Engineer: The target is a Roadblock/LAMTOR2 domain-containing protein from an Acidobacteriota bacterium.

Target sequence: MSFRDVLEGIRERVEGTLAVSLLGLDGITVDSINPGRVPLDVMGAEFSGFLKSIRLSNTELNTGEVQQFSLVTERYIAFVSAVTTEYYVLLVTTSNGNYGRARFELARAKQVLRDELS

Starting minibinder: MKIKKIDVIKDPFKGLEPQLVEYTVKGKEYYGIAAEPQVLNGLGSYLLILNYDLATLITVDRSDILEKEYDEEEEVVYLTLDKVKVN

Modelled complex:
């Protein structure tokens, strides 16, 4: 199963998807689907930084491995799912996105993507 | 970017083998990941679910599980629940 097939599956199953992208921690996009034309390059750079900071803080506090995080803005919801130590998925939905479905589909996709990236 | 809310999801099931779950309570669908903690005394076991909708842990008494099915291809457990306790 290709990266594109996995990302397309997320888009199909999560209503309100504006974009879904597989990124490295350096912020460079491996693959993406961006029908909502969100600024993925800018978001990638910012969310890579957020993930690094959350992991560093989490390691110092020994509070368990970060699996996902989400950020809500007035215009959209961004869901980030760690896939490996070096890669993550960014899913951007409209502000009325379904948190449960989005987080679930990211968790399912992680299992497939982790195998493909290792 | 103006951030209104941040949620962080950490692994709550250290030492357990959690499974992805979709469940229905009173006709409404929810999503999460679940594990069954070891029961030292063997009575009244329960299911612990991280509810992805609210990013919270909930507890489900085994007697409140009305239906349970496992989809081997998708590796997802489907549950029909009578009720849940939100923690």
């Amino acid at each position: 199963m290709s990266f594109r097939d996995v990302l397309e599956g997320i888009r199909e199953r999560v209503e309100g998807t504006l974009a879904v992208s597989l990124l490295g921690l350096d912020g460079i996009t491996v693959d993406s689907i961006n029908p909502g034309r969100v600024p993925l390059d800018v978001m990638g750079a910012e969310f890579s930084g957020f993930l690094k900071s959350i992991r560093l803080s989490n390691t110092e506090l020994n509070t368990g491995e970060v699996q996902q995080f989400s950020l809500v803005t007035e215009r959209y919801i961004a869901f980030v799912s760690a896939v490996t130590t070096e890669y993550y998925v960014l899913l951007v939905t409209t502000s009325n996105g379904n948190y449960g479905r989005a987080r679930f589909e990211l968790a399912r996709a992680k299992q497939v993507l982790r195998d493909e990236l290792s | 970017m103006k951030i209104k809310k941040i949620d962080v999801i950490k692994d709550p099931f250290k030492g357990l083998e959690p499974q992805l779950v979709e469940y229905t309570v009173k006709g409404k669908e929810y999503y999460g990941i679940a594990a069954e903690p070891q029961v030292l005394n063997g009575l009244g076991s329960y299911l612990l679910i991280l509810n992805y909708d609210l990013a919270t842990l909930i507890t489900v008494d085994r007697s409140d599980i009305l239906e349970k099915e496992y989809d081997e291809e998708e590796e997802v457990v489907y549950l029909t629940l009578d009720k849940v306790k939100v923690n």

Analyst: All structures and effects on binding here are a model's estimates, presumably sensible but not measured.

Engineer: What does p.Gly32Pro do? Gly32, in the binder's third strand, only grazes target Phe104.

Analyst: Predicted affinity falls sharply, and the model cannot place the binder with confidence. Proline restricts the backbone and lacks an amide hydrogen, so it probably disrupts the strand.

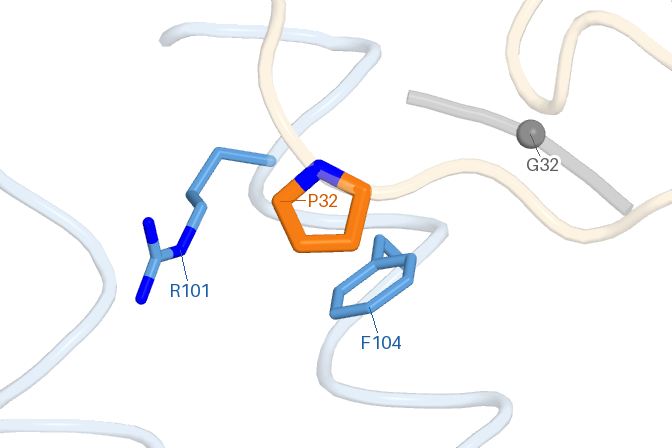
p.Gly32Pro is laid onto the earlier pose near target Arg101 and Phe104, with the old residue gray, the new one orange and target residues blue. The close-ups each come from a single predicted structure, whose polar contacts are dashed; a bond that most other predictions lack is treated as absent in the text.

Engineer: And p.Leu20Asp? Leu20, in the binder's second strand, rests against Phe104, Ala107 and Arg108 on a target helix.

Analyst: It comes out behind in the prediction. Asp20 still touches Phe104 and forms a salt bridge with Arg108, which also gains a backbone hydrogen bond with binder Glu74. The Ala107 contact disappears, though, and the polar gains apparently cannot repay the lost nonpolar packing.

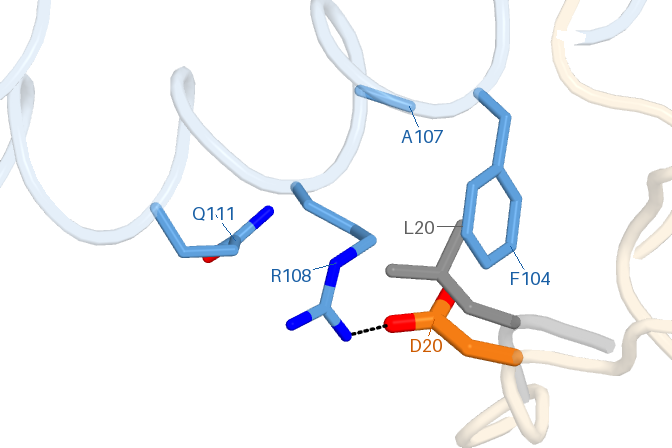
p.Leu20Asp is shown with target Phe104, Ala107, Arg108 and Gln111.

Engineer: What about p.Ile9Ser? Ile9, in the binder's first strand, makes backbone hydrogen bonds with target Gln67 and Gln68 and lies against Gln68 and Arg103.

Analyst: The variant is far less likely to bind, by the model, and has no reliable pose. Serine could make the same backbone bonds, which suggests that isoleucine's nonpolar bulk or its preference for strands matters.

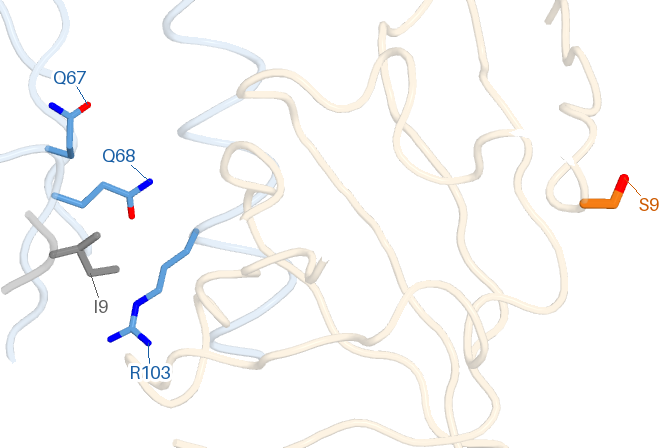
p.Ile9Ser is overlaid on the earlier pose beside target Gln67, Gln68 and Arg103.

Engineer: How does p.Ile9Glu fare, putting an acid where isoleucine meets target Gln68 and Arg103?

Analyst: It is a much poorer predicted binder, with its placement uncertain. Glutamate might pair with Arg103 in principle, but that possibility does not seem to replace isoleucine's packing.

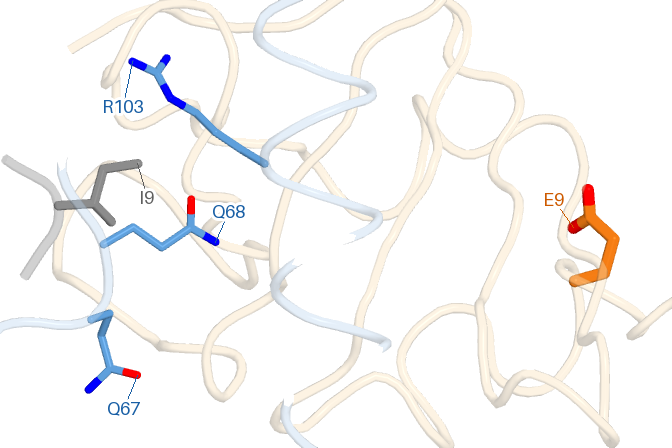
p.Ile9Glu is superimposed on the earlier pose near target Gln67, Gln68 and Arg103.

Engineer: And the opposite charge at that same contact, p.Ile9Arg?

Analyst: Predicted affinity falls steeply, again without a trustworthy pose. Repulsion from target Arg103 could contribute, but it cannot explain serine or glutamate. The shared loss is a branched, nonpolar side chain that likely steadies the strand.

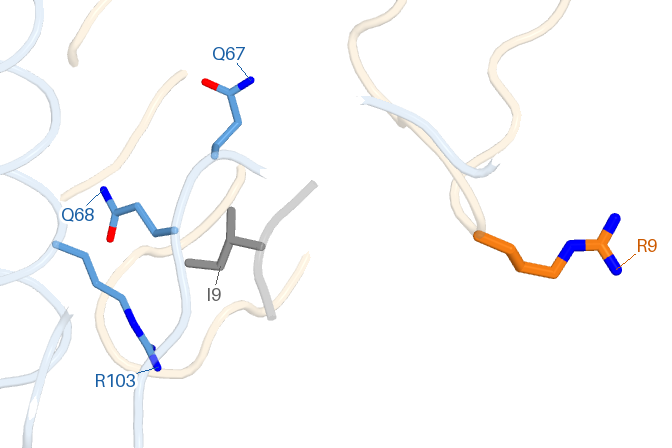
p.Ile9Arg is set on the earlier pose with target Gln67, Gln68 and Arg103.

Engineer: What happens with p.Lys10Ile? Binder Lys10 touches and hydrogen-bonds to target Asn58 and Thr63.

Analyst: Predicted affinity is about unchanged, so the starting design remains the incumbent. Ile10 settles against target Gly64, Glu65 and Val66, while binder Lys4 loses contact with target Thr73. The new packing may roughly offset the lost hydrogen bonds.

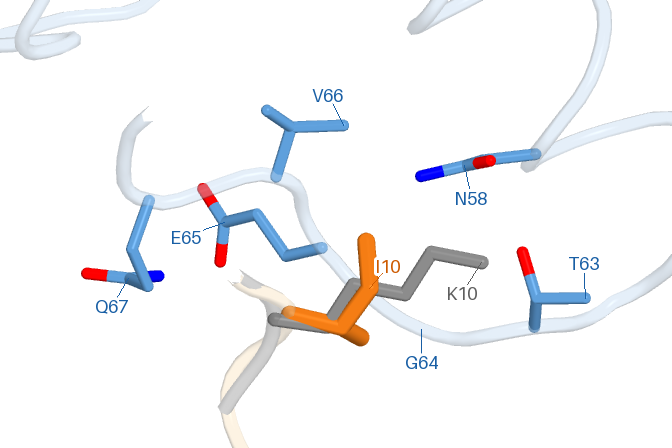
p.Lys10Ile is shown with target Asn58 and the stretch from Thr63 to Gln67.

Engineer: Take p.Asp7Pro. Binder Asp7 has a backbone hydrogen bond with target Ser70 and a salt bridge with Arg103.

Analyst: This is predicted to destabilize the complex severely, and no dependable arrangement emerges. Proline removes the charge and probably breaks the pairing between binder and target strands. The variant cannot separate those two costs.

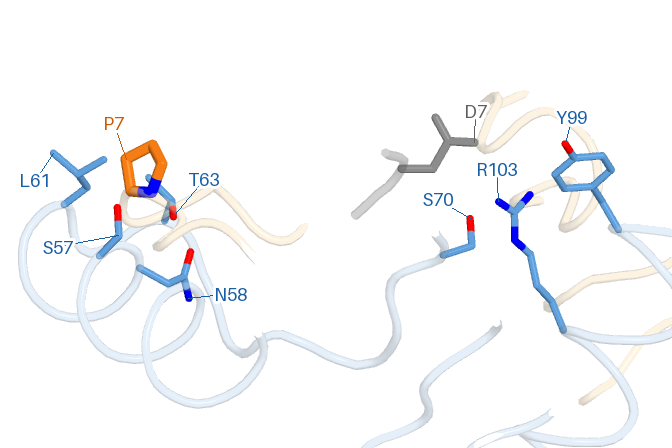
p.Asp7Pro is laid onto the earlier pose, with target residues including Ser70, Tyr99 and Arg103.

Engineer: What of p.Tyr52Trp? Tyr52, in a binder loop, nestles against target Gly100, Arg103, Phe104 and Ala107, with a backbone hydrogen bond to Arg103.

Analyst: It comes out far behind in the prediction, and the model is unsure where it sits. The small Gly100 and Ala107 may leave a hollow that fits tyrosine but not tryptophan's larger double ring.

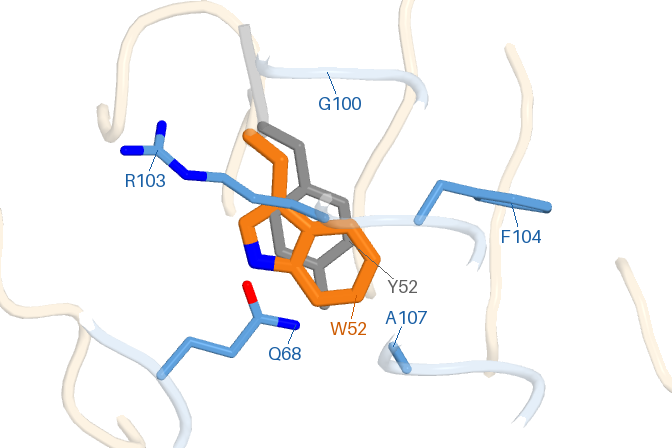
p.Tyr52Trp is shown with target Gln68, Gly100, Arg103, Phe104 and Ala107.

Engineer: How about p.Val21Thr? Val21, in the binder's second strand, merely brushes target Phe104.

Analyst: Predicted affinity rises, and this variant becomes the incumbent. Thr21 touches Phe104 just as faintly, so the contacts do not explain the gain. Threonine keeps valine's branched shape while adding a hydroxyl, which might suit the binder's own fold.

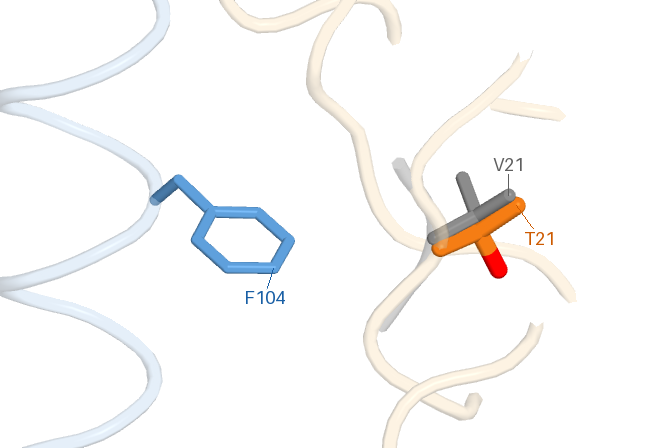
p.Val21Thr is shown near target Phe104.

Engineer: On that background, what does p.Lys10Asn do? Binder Lys10 now contacts and hydrogen-bonds to target Thr63 alone.

Analyst: It is a better predicted binder, and the new incumbent carries both substitutions. Asn10 hydrogen-bonds to target Asn58 and the backbone of Thr63, although binder Val8 loses contact with target Val66. A short amide may bridge those partners more neatly than flexible lysine, whose charge seems dispensable given that isoleucine is tolerated.

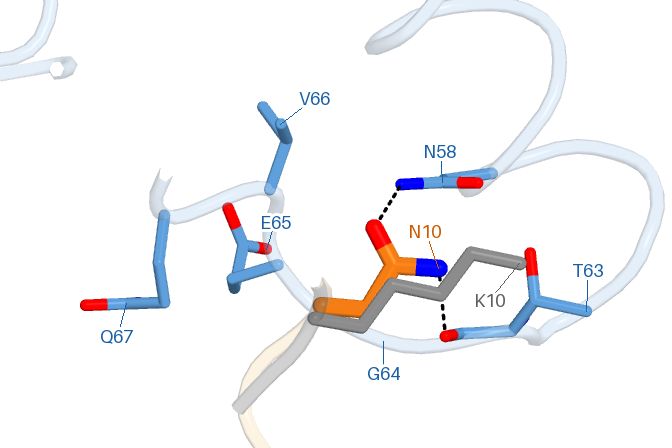
p.Lys10Asn is shown with target Asn58 and the segment from Thr63 to Gln67.

Engineer: And p.Leu66Ile? Leu66, in the binder's sixth strand, has no lasting contact with the target.

Analyst: The prediction is essentially level, and the incumbent stays. Ile66 makes no consistent contact either, as fits a conservative swap away from the interface.

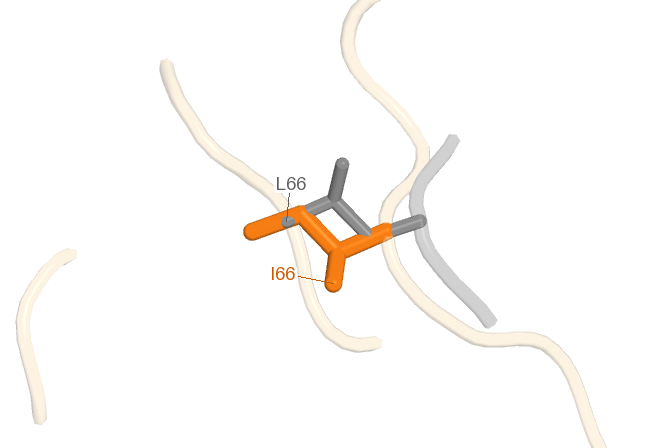
p.Leu66Ile is shown with no target residue close enough to draw.

Engineer: What about p.Leu20Val, where the binder's leucine covers target Phe104, Ala107 and Arg108?

Analyst: It is much less likely to bind, by the model, which finds no convincing pose. Being nonpolar is apparently not enough. Valine branches right beside the backbone, whereas leucine and aspartate branch one carbon farther out, so reach and shape may both matter.

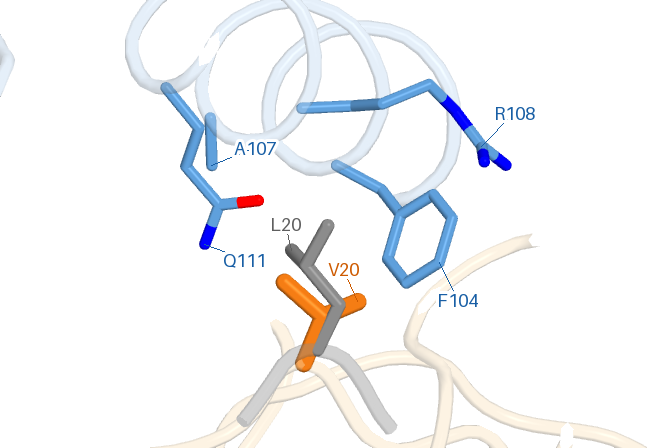
p.Leu20Val is overlaid on the earlier pose near target Phe104, Ala107, Arg108 and Gln111.

Engineer: How does p.Glu75Ser fare? Binder Glu75 only skims target Gln111.

Analyst: Predicted affinity holds about steady, and the substitution is not kept. Ser75 has no persistent target contact, suggesting that the original touch contributes little.

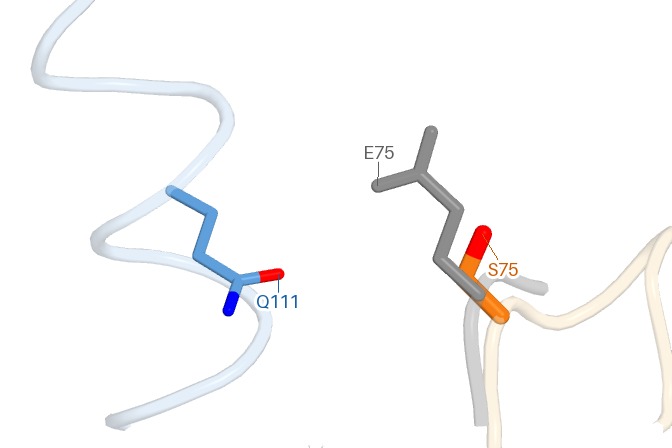
p.Glu75Ser is shown near target Gln111.

Engineer: Consider p.Ile3Ser. Ile3, in the binder's N-terminal loop, leans on target Leu71.

Analyst: Predicted affinity falls a long way. Ser3 makes no steady contact and the pose shifts. Binder Met1 leaves target Thr73, and binder Lys4 loses both its backbone hydrogen bond with target Val72 and its contact with target Glu74. Binder Asp53 gains a hydrogen bond to the backbone of target Gly100, apparently poor compensation. Ile3 probably acts as a nonpolar anchor for this end of the strand pairing.

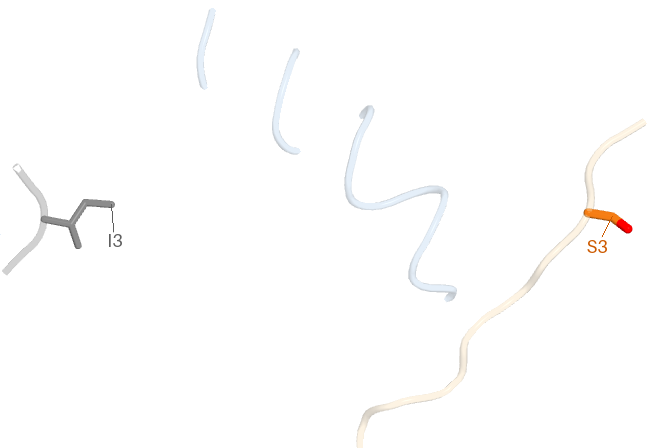
p.Ile3Ser is shown with the old binder laid onto the new pose and no target residue near enough to draw.

Engineer: And p.Glu22His? Binder Glu22 lies against target Phe104.

Analyst: It roughly ties with the incumbent in the prediction and is not carried forward. His22 has no regular contact with the target, so this touch on Phe104 appears expendable.

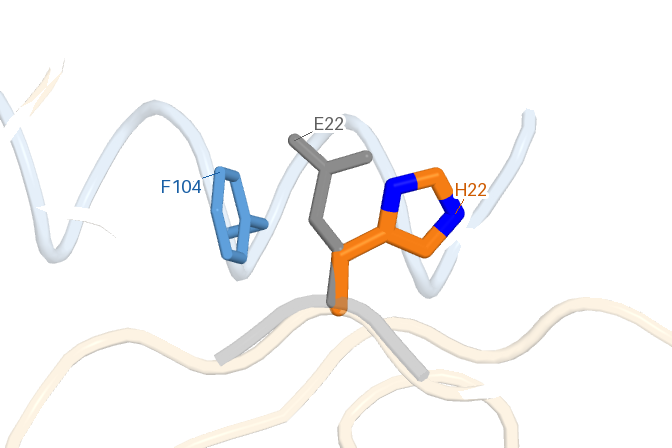
p.Glu22His is shown beside target Phe104.

Engineer: What does p.Tyr31Val do? Tyr31, in the binder's third strand, sits against target Gly100, Arg101 and Phe104 and hydrogen-bonds to Arg101.

Analyst: It is predicted to destabilize the complex greatly. Val31 still meets Arg101 and Phe104 but loses Gly100 and the hydrogen bond. Binder Asn10 also loses its bond to the backbone of target Thr63. Tyrosine's broad ring and hydroxyl likely provide coverage and polar bonding that valine cannot.

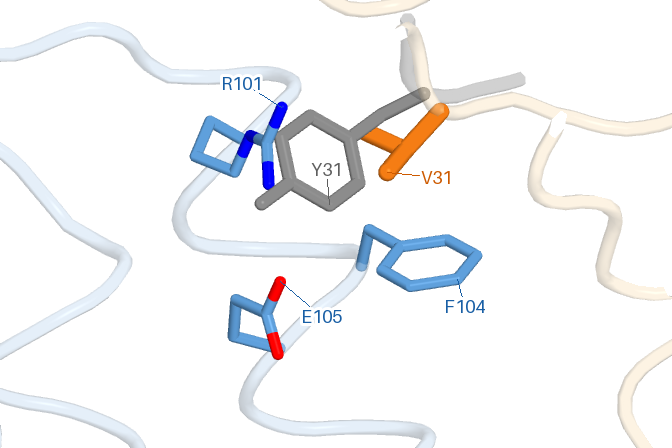
p.Tyr31Val is shown with the old binder laid onto the new pose, near target Arg101, Phe104 and Glu105.

Engineer: Which design is best overall?

Analyst: The one carrying p.Lys10Asn/p.Val21Thr. It comes out far ahead of the starting design in the prediction, with a confidently modelled interface.

Its sequence: MKIKKIDVINDPFKGLEPQLTEYTVKGKEYYGIAAEPQVLNGLGSYLLILNYDLATLITVDRSDILEKEYDEEEEVVYLTLDKVKVN

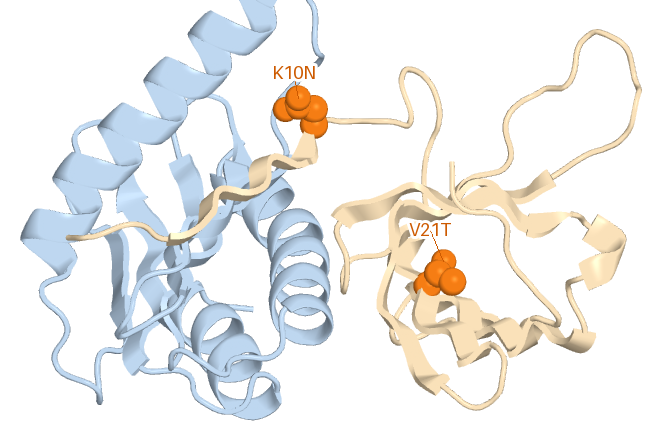
The whole final complex has the target in pale blue and the binder in pale orange, with the side chains from p.Lys10Asn/p.Val21Thr as orange spheres.

Engineer: What does this target want from a binder?

Analyst: The predictions favor two gripping surfaces. In one, binder residues 4 to 11 pair through their backbone with the target stretch from Glu65 to Val72. Keep nonpolar isoleucines at binder positions 3 and 9, Asp7 opposite target Arg103, and preferably asparagine at 10 for target Asn58 and Thr63.

In the other, binder Leu20, Tyr31 and Tyr52 cover the target helix from Gly100 to Arg108, centred on Phe104. Fit seems to count here, with leucine's reach at 20 and a tyrosine-sized ring at 31 and 52. Threonine is favored at binder position 21 for unclear reasons, while 22, 66 and 75 tolerate the swaps tried.

The predictions argue against proline in the binder's strands at 7 and 32, polar replacements at 3, 9 or 20, valine at 20 or 31, and tryptophan at 52.